Client: The target is an N-acetyltransferase domain-containing protein, possibly just one domain of it: MAPLLIAAITPDDPGFTALRVESLAQNYNMLRRLAENWQSGENRFNAPGEKLLGAFAYGQLVGVCGLNIDPFSQQVRAGRIRHLYIGERHRRQGIGHQLLVSVITHSGTSFDFLNTHAPSTAWSFYENLGFRPVYDEPQVTHRLFCSL

The starting design, our first reference, is a 64-residue minibinder: MRNFTIDELLELVLIRGDEDEVYKSWKLARAGAVDELEANLFKSGSFSPEESHEIATRLTEALA

What is the site like?

Consultant: It spans the target's helices, strands and loops, with basic residues such as Arg32, Arg33, Arg80 and Arg82, and rings such as Tyr28, Phe72, His117 and Pro119. The structures are modelled, so every binding effect here is a prediction rather than a measurement.

Client: Is binding gained or reduced with E11V+R16T+S44L, in the binder's first and third helices?

Consultant: The starting design has no reliable pose, so its residues have no known partners. Predicted binding is reduced. The variant is also unplaced, leaving the cost of these less polar side chains unexplained.

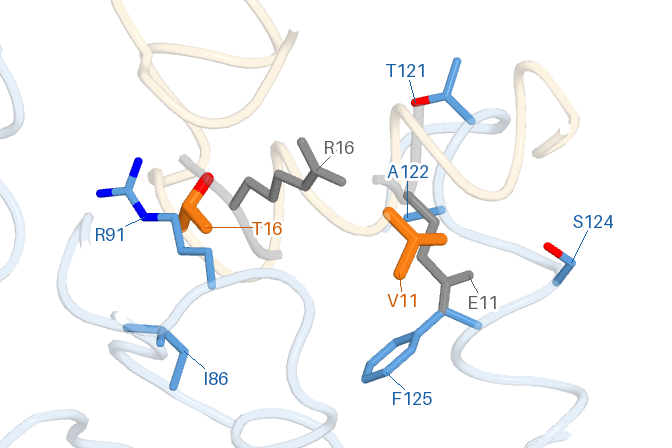
E11V+R16T with target Ile86, Arg91, Thr121 and Phe125, the old binder overlaid on the new pose; old side chains are gray, new ones orange and target residues blue. The close-ups each come from a single predicted structure, whose polar contacts are dashed; some don't hold up in repeat predictions, and the text doesn't count them.

Client: R16Y+E19V+D20N removes charges from the first two helices. Does it improve binding, or is it a liability?

Consultant: It's a predicted liability. No dependable interface emerges, and the blame can't be assigned to any one substitution.

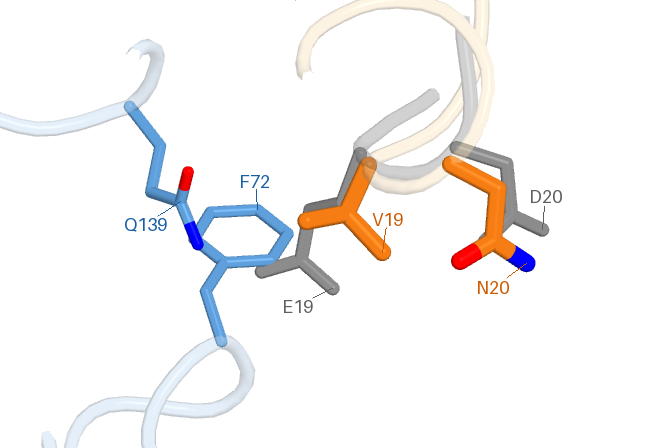
E19V+D20N with target Phe72 and Gln139, binders overlaid.

Client: E11D+E19R+S46R shortens a first-helix acid and puts arginines in the second helix and a loop. Does it make a weaker binder?

Consultant: Yes, weaker, as modelled. The binder becomes less negative, but its placement is too uncertain to tie the loss to charge.

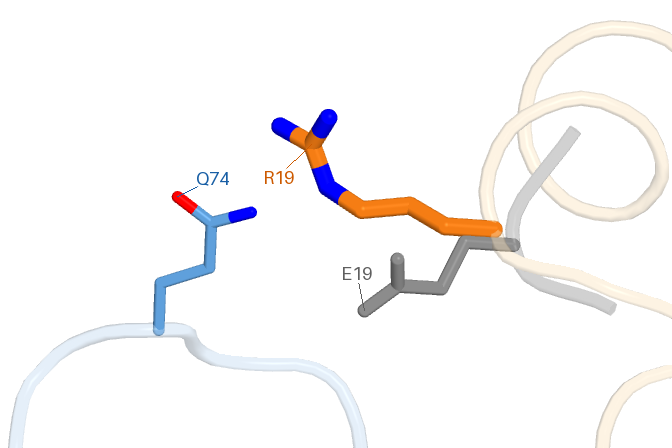
E19R with target Gln74, binders overlaid.

Client: Is the interaction likely to be reinforced by E11I+I15L+G17K, all in the first helix?

Consultant: No, it's predicted to be undermined. Charge and side-chain shape change together, with no trustworthy contacts to show which matters.

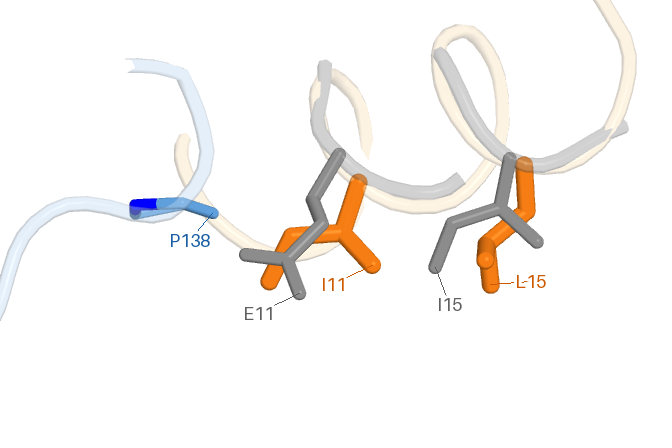
E11I+I15L with target Pro138, binders overlaid.

Client: Does the V22N variant, altered in the second helix, bind more tightly than the reference?

Consultant: No; computed binding is weaker. The pose stays unresolved, but this lone substitution suggests the position prefers nonpolar valine to a polar amide.

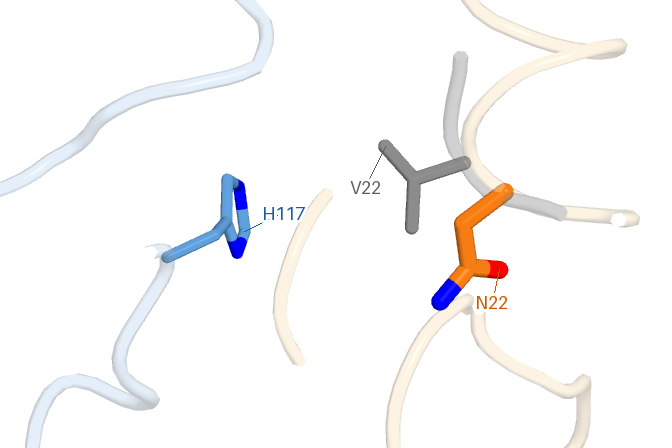
V22N with target His117.

Client: I15F+E19Y+V22H puts aromatic rings on the first two helices. Is binding gained or reduced?

Consultant: Reduced, in the prediction. The extra bulk may be hard to accommodate, though there is no firm pose to confirm crowding.

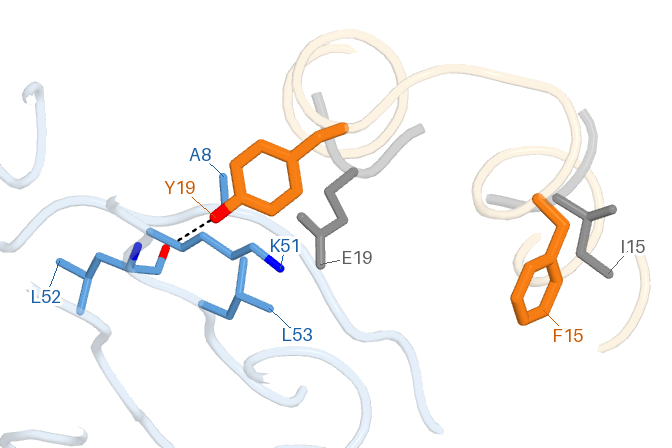
I15F+E19Y with target Ala8, Lys51, Leu52 and Leu53, binders overlaid.

Client: G17M+E19D+Y23F replaces a first-helix glycine, then shortens an acid and removes a hydroxyl in the second helix. Improvement or liability?

Consultant: A liability, as computed. The contacts remain uncertain, and this variant alone can't separate the three effects.

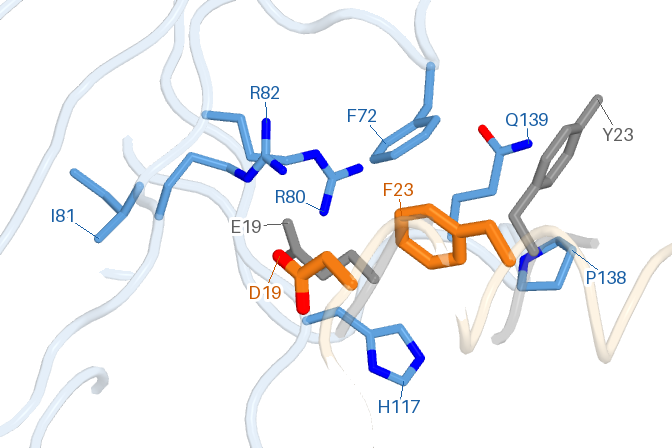
E19D+Y23F with target Phe72, Arg80, Arg82 and Gln139.

Client: Does D20S+E21Q+S44E, removing acids from the second helix and adding one to the third, weaken the binder?

Consultant: Yes, it's expected to be weaker. Without a settled orientation, the structure offers no reason.

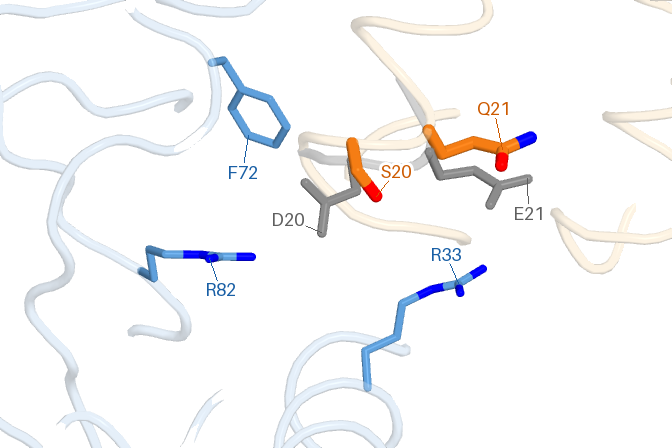
D20S+E21Q with target Arg33, Phe72 and Arg82.

Client: Is R16K+E19R+S46M, across the first two helices and a loop, likely to reinforce the interaction?

Consultant: No, the prediction has it undermined, again without credible contacts. Both variants with binder Arg19 lose, so positive charge may be unwelcome there, but each carries other substitutions.

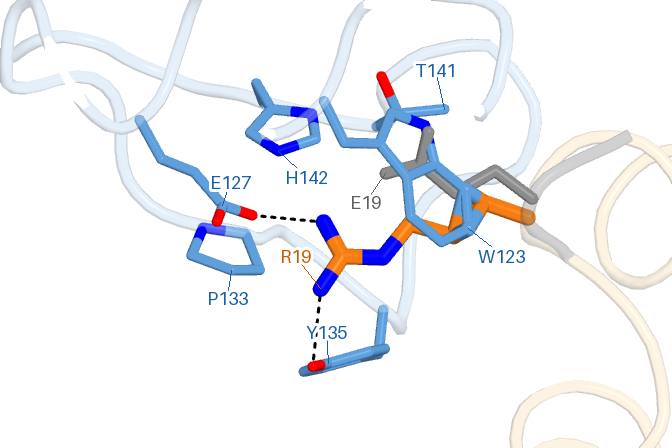
E19R with target Trp123, Glu127, Tyr135 and His142, binders overlaid.

Client: Does I15Y+R16P+G45S, in the first and third helices, bind more tightly than the reference?

Consultant: No; modelled binding is weaker and the pose doubtful. Proline lacks a backbone amide hydrogen and might disturb the first helix, although its effect isn't isolated.

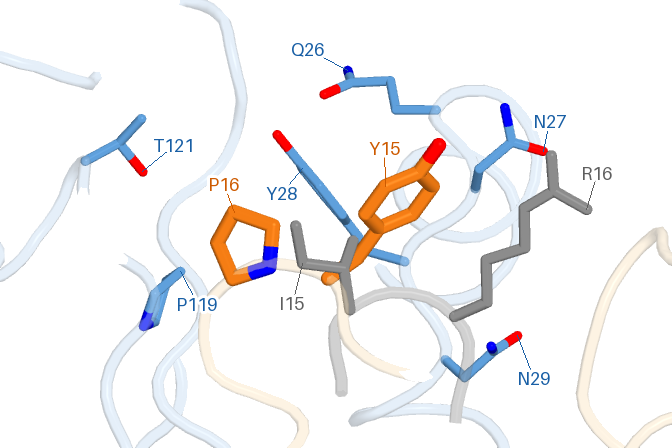
I15Y+R16P with target Asn27, Tyr28, Asn29 and Pro119.

Client: Is binding gained or reduced with I15H+D18Y+E21D, spanning the first two helices and their connecting loop?

Consultant: It's predicted to be reduced. The loop trades a small acid for a large ring, but no reliable interface links that to the result.

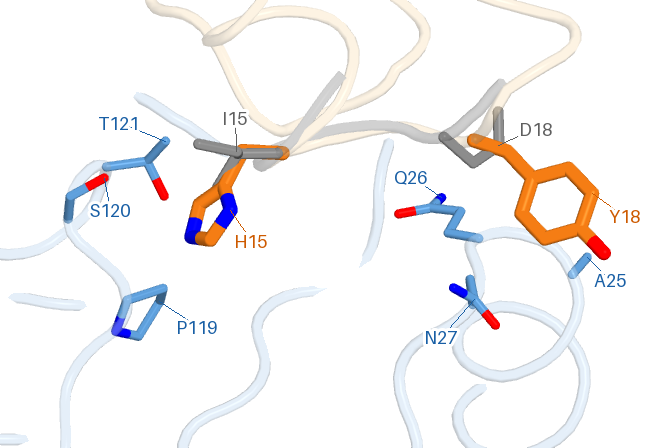
I15H+D18Y with target Gln26, Asn27, Pro119 and Ser120, binders overlaid.

Client: Does L14Q, in the first helix, improve binding, or is it a liability?

Consultant: It's a computed liability. Partners can't be assigned, but polar glutamine may give up hydrophobic packing, either within the binder or against the target.

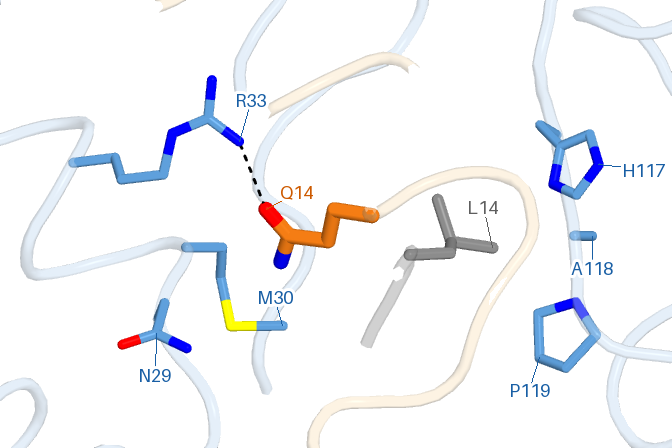
L14Q with target Met30, His117, Ala118 and Pro119.

Client: Does E11Q+L14R+R16N, in that same helix, make a weaker binder?

Consultant: Yes, weaker by prediction, with its placement still unclear. That fits a preference for binder Leu14, though the other substitutions could contribute.

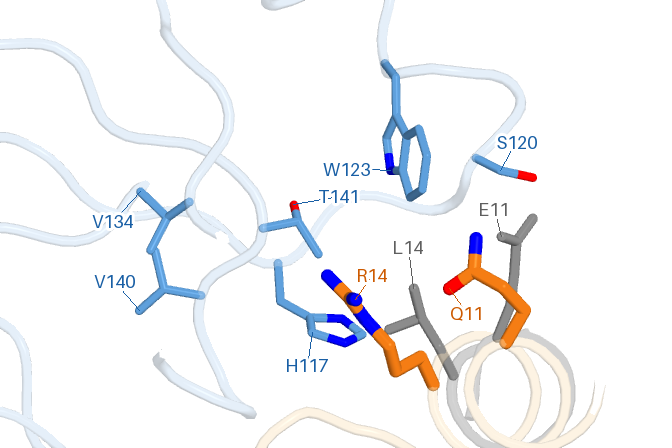
E11Q+L14R with target His117, Ser120, Trp123 and Val140, binders overlaid.

Client: Is the interaction likely to be reinforced by G17M alone, at the end of the first helix?

Consultant: No, it's expected to be undermined, so the starting design remains the reference. No convincing pose appears. Glycine can adopt backbone angles that other residues resist, which may help the chain turn here.

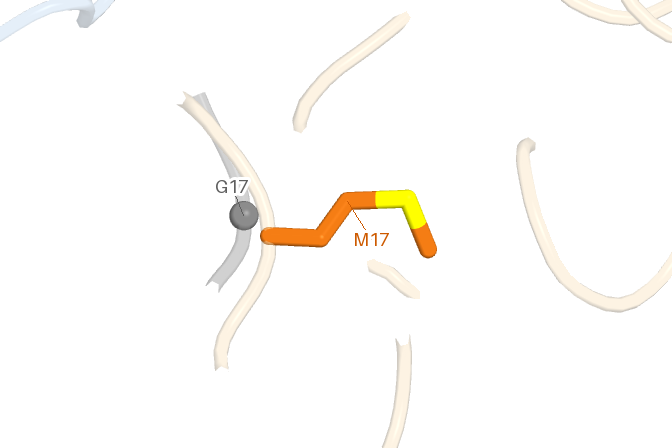
G17M, binders overlaid, with no target residue near enough to draw.

Client: Does E19D alone, in the second helix, bind more tightly than the reference?

Consultant: Binder Glu19 has no assignable partners. With the substitution, yes, predicted binding is far tighter, and this variant becomes the reference. Binder Asp19 forms salt bridges with target Arg80 and Arg82 and rests against target Phe72 and Arg82. Aspartate keeps the charge but is one methylene shorter, so it probably holds its carboxylate at a better distance from those arginines. The valine, tyrosine and arginine in other variants couldn't form such bridges.

The same substitution is present in the losing G17M+E19D+Y23F, so its companions apparently cancel the benefit. G17M is a suspect because it also loses alone, while Y23F is never isolated.

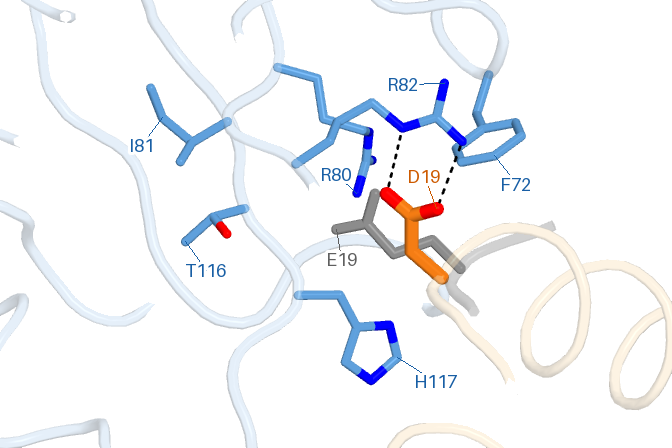
E19D with target Phe72, Arg80, Arg82 and His117.

Client: Keeping Asp19 in the binder, is binding gained or reduced with D20G+W26R+S44E?

Consultant: In the reference's second helix, Asp20 forms a salt bridge with target Arg33 and lies against target Phe72, while Trp26 meets target Pro138. Ser44, in its third helix, makes a backbone hydrogen bond to target Arg32. The prediction is a gain, and all three substitutions are kept.

Binder Glu44 retains that hydrogen bond and adds a salt bridge to target Arg32, although it sits near the target's similarly charged Glu36. Binder Gly20 only grazes target Arg33, Phe72 and Arg82, while binder Glu21 now settles against that Arg33. Binder Arg26 still meets target Pro138.

The new charge pairing and packing may outweigh the lost contacts, but no single substitution can take the credit. S44E also appears in the losing D20S+E21Q+S44E, which lacks binder Asp19 and Glu21, so any benefit may depend on context.

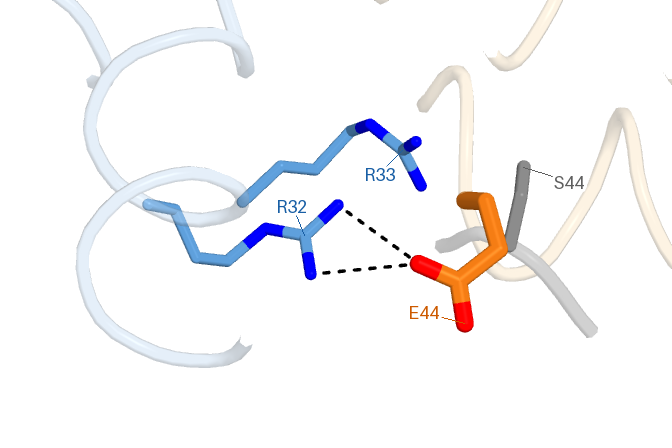
S44E with target Arg32 and Arg33.

Client: Which design is best overall?

Consultant: The one carrying E19D+D20G+W26R+S44E, predicted to bind far better than the start, with a confidently modelled interface: MRNFTIDELLELVLIRGDDGEVYKSRKLARAGAVDELEANLFKEGSFSPEESHEIATRLTEALA

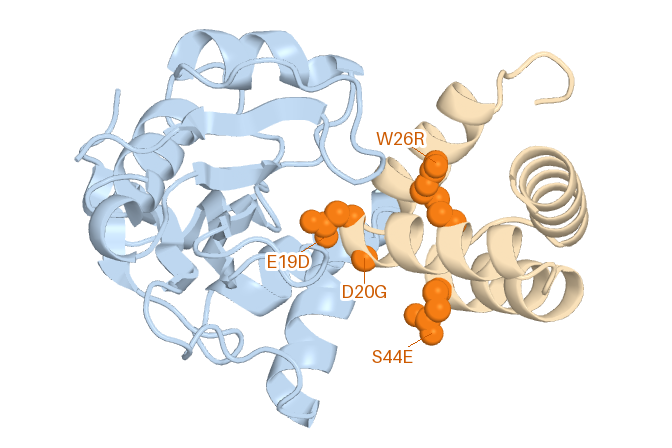
The whole final complex, with the target pale blue, the binder pale orange and side chains that differ from the start as orange spheres.

Client: What does this target want from a binder?

Consultant: The predictions favor well-placed acids facing its arginines. The clearest case is a short acid, binder Asp19, against target Arg80 and Arg82. Binder Asp18 and Glu21 pair with target Arg33, and binder Glu44 with target Arg32.

Around those charges, they favor nonpolar packing. Binder Leu14 lies against target His117, Ala118 and Pro119, and binder Val22 against that same histidine, which may explain why polar amides fare poorly at both positions. Binder Ile15 meets target Tyr28 and Pro119, binder Tyr23 meets target Phe72 and Gln139, and binder Arg26 reaches target Pro138.

Hydrogen bonds complete the interface, from binder Glu11 to target Ser120, and from the binder's Ser46 and Arg16 backbone to target Asn29. Their individual importance is less certain, since those positions change only in combinations.

For the binder, then, the predictions favor keeping Asp19, Leu14, Val22 and Gly17. They argue against a longer acid at 19, polar amides at 14 and 22, and methionine at 17, and more tentatively against losing or reversing the negative charge at 19.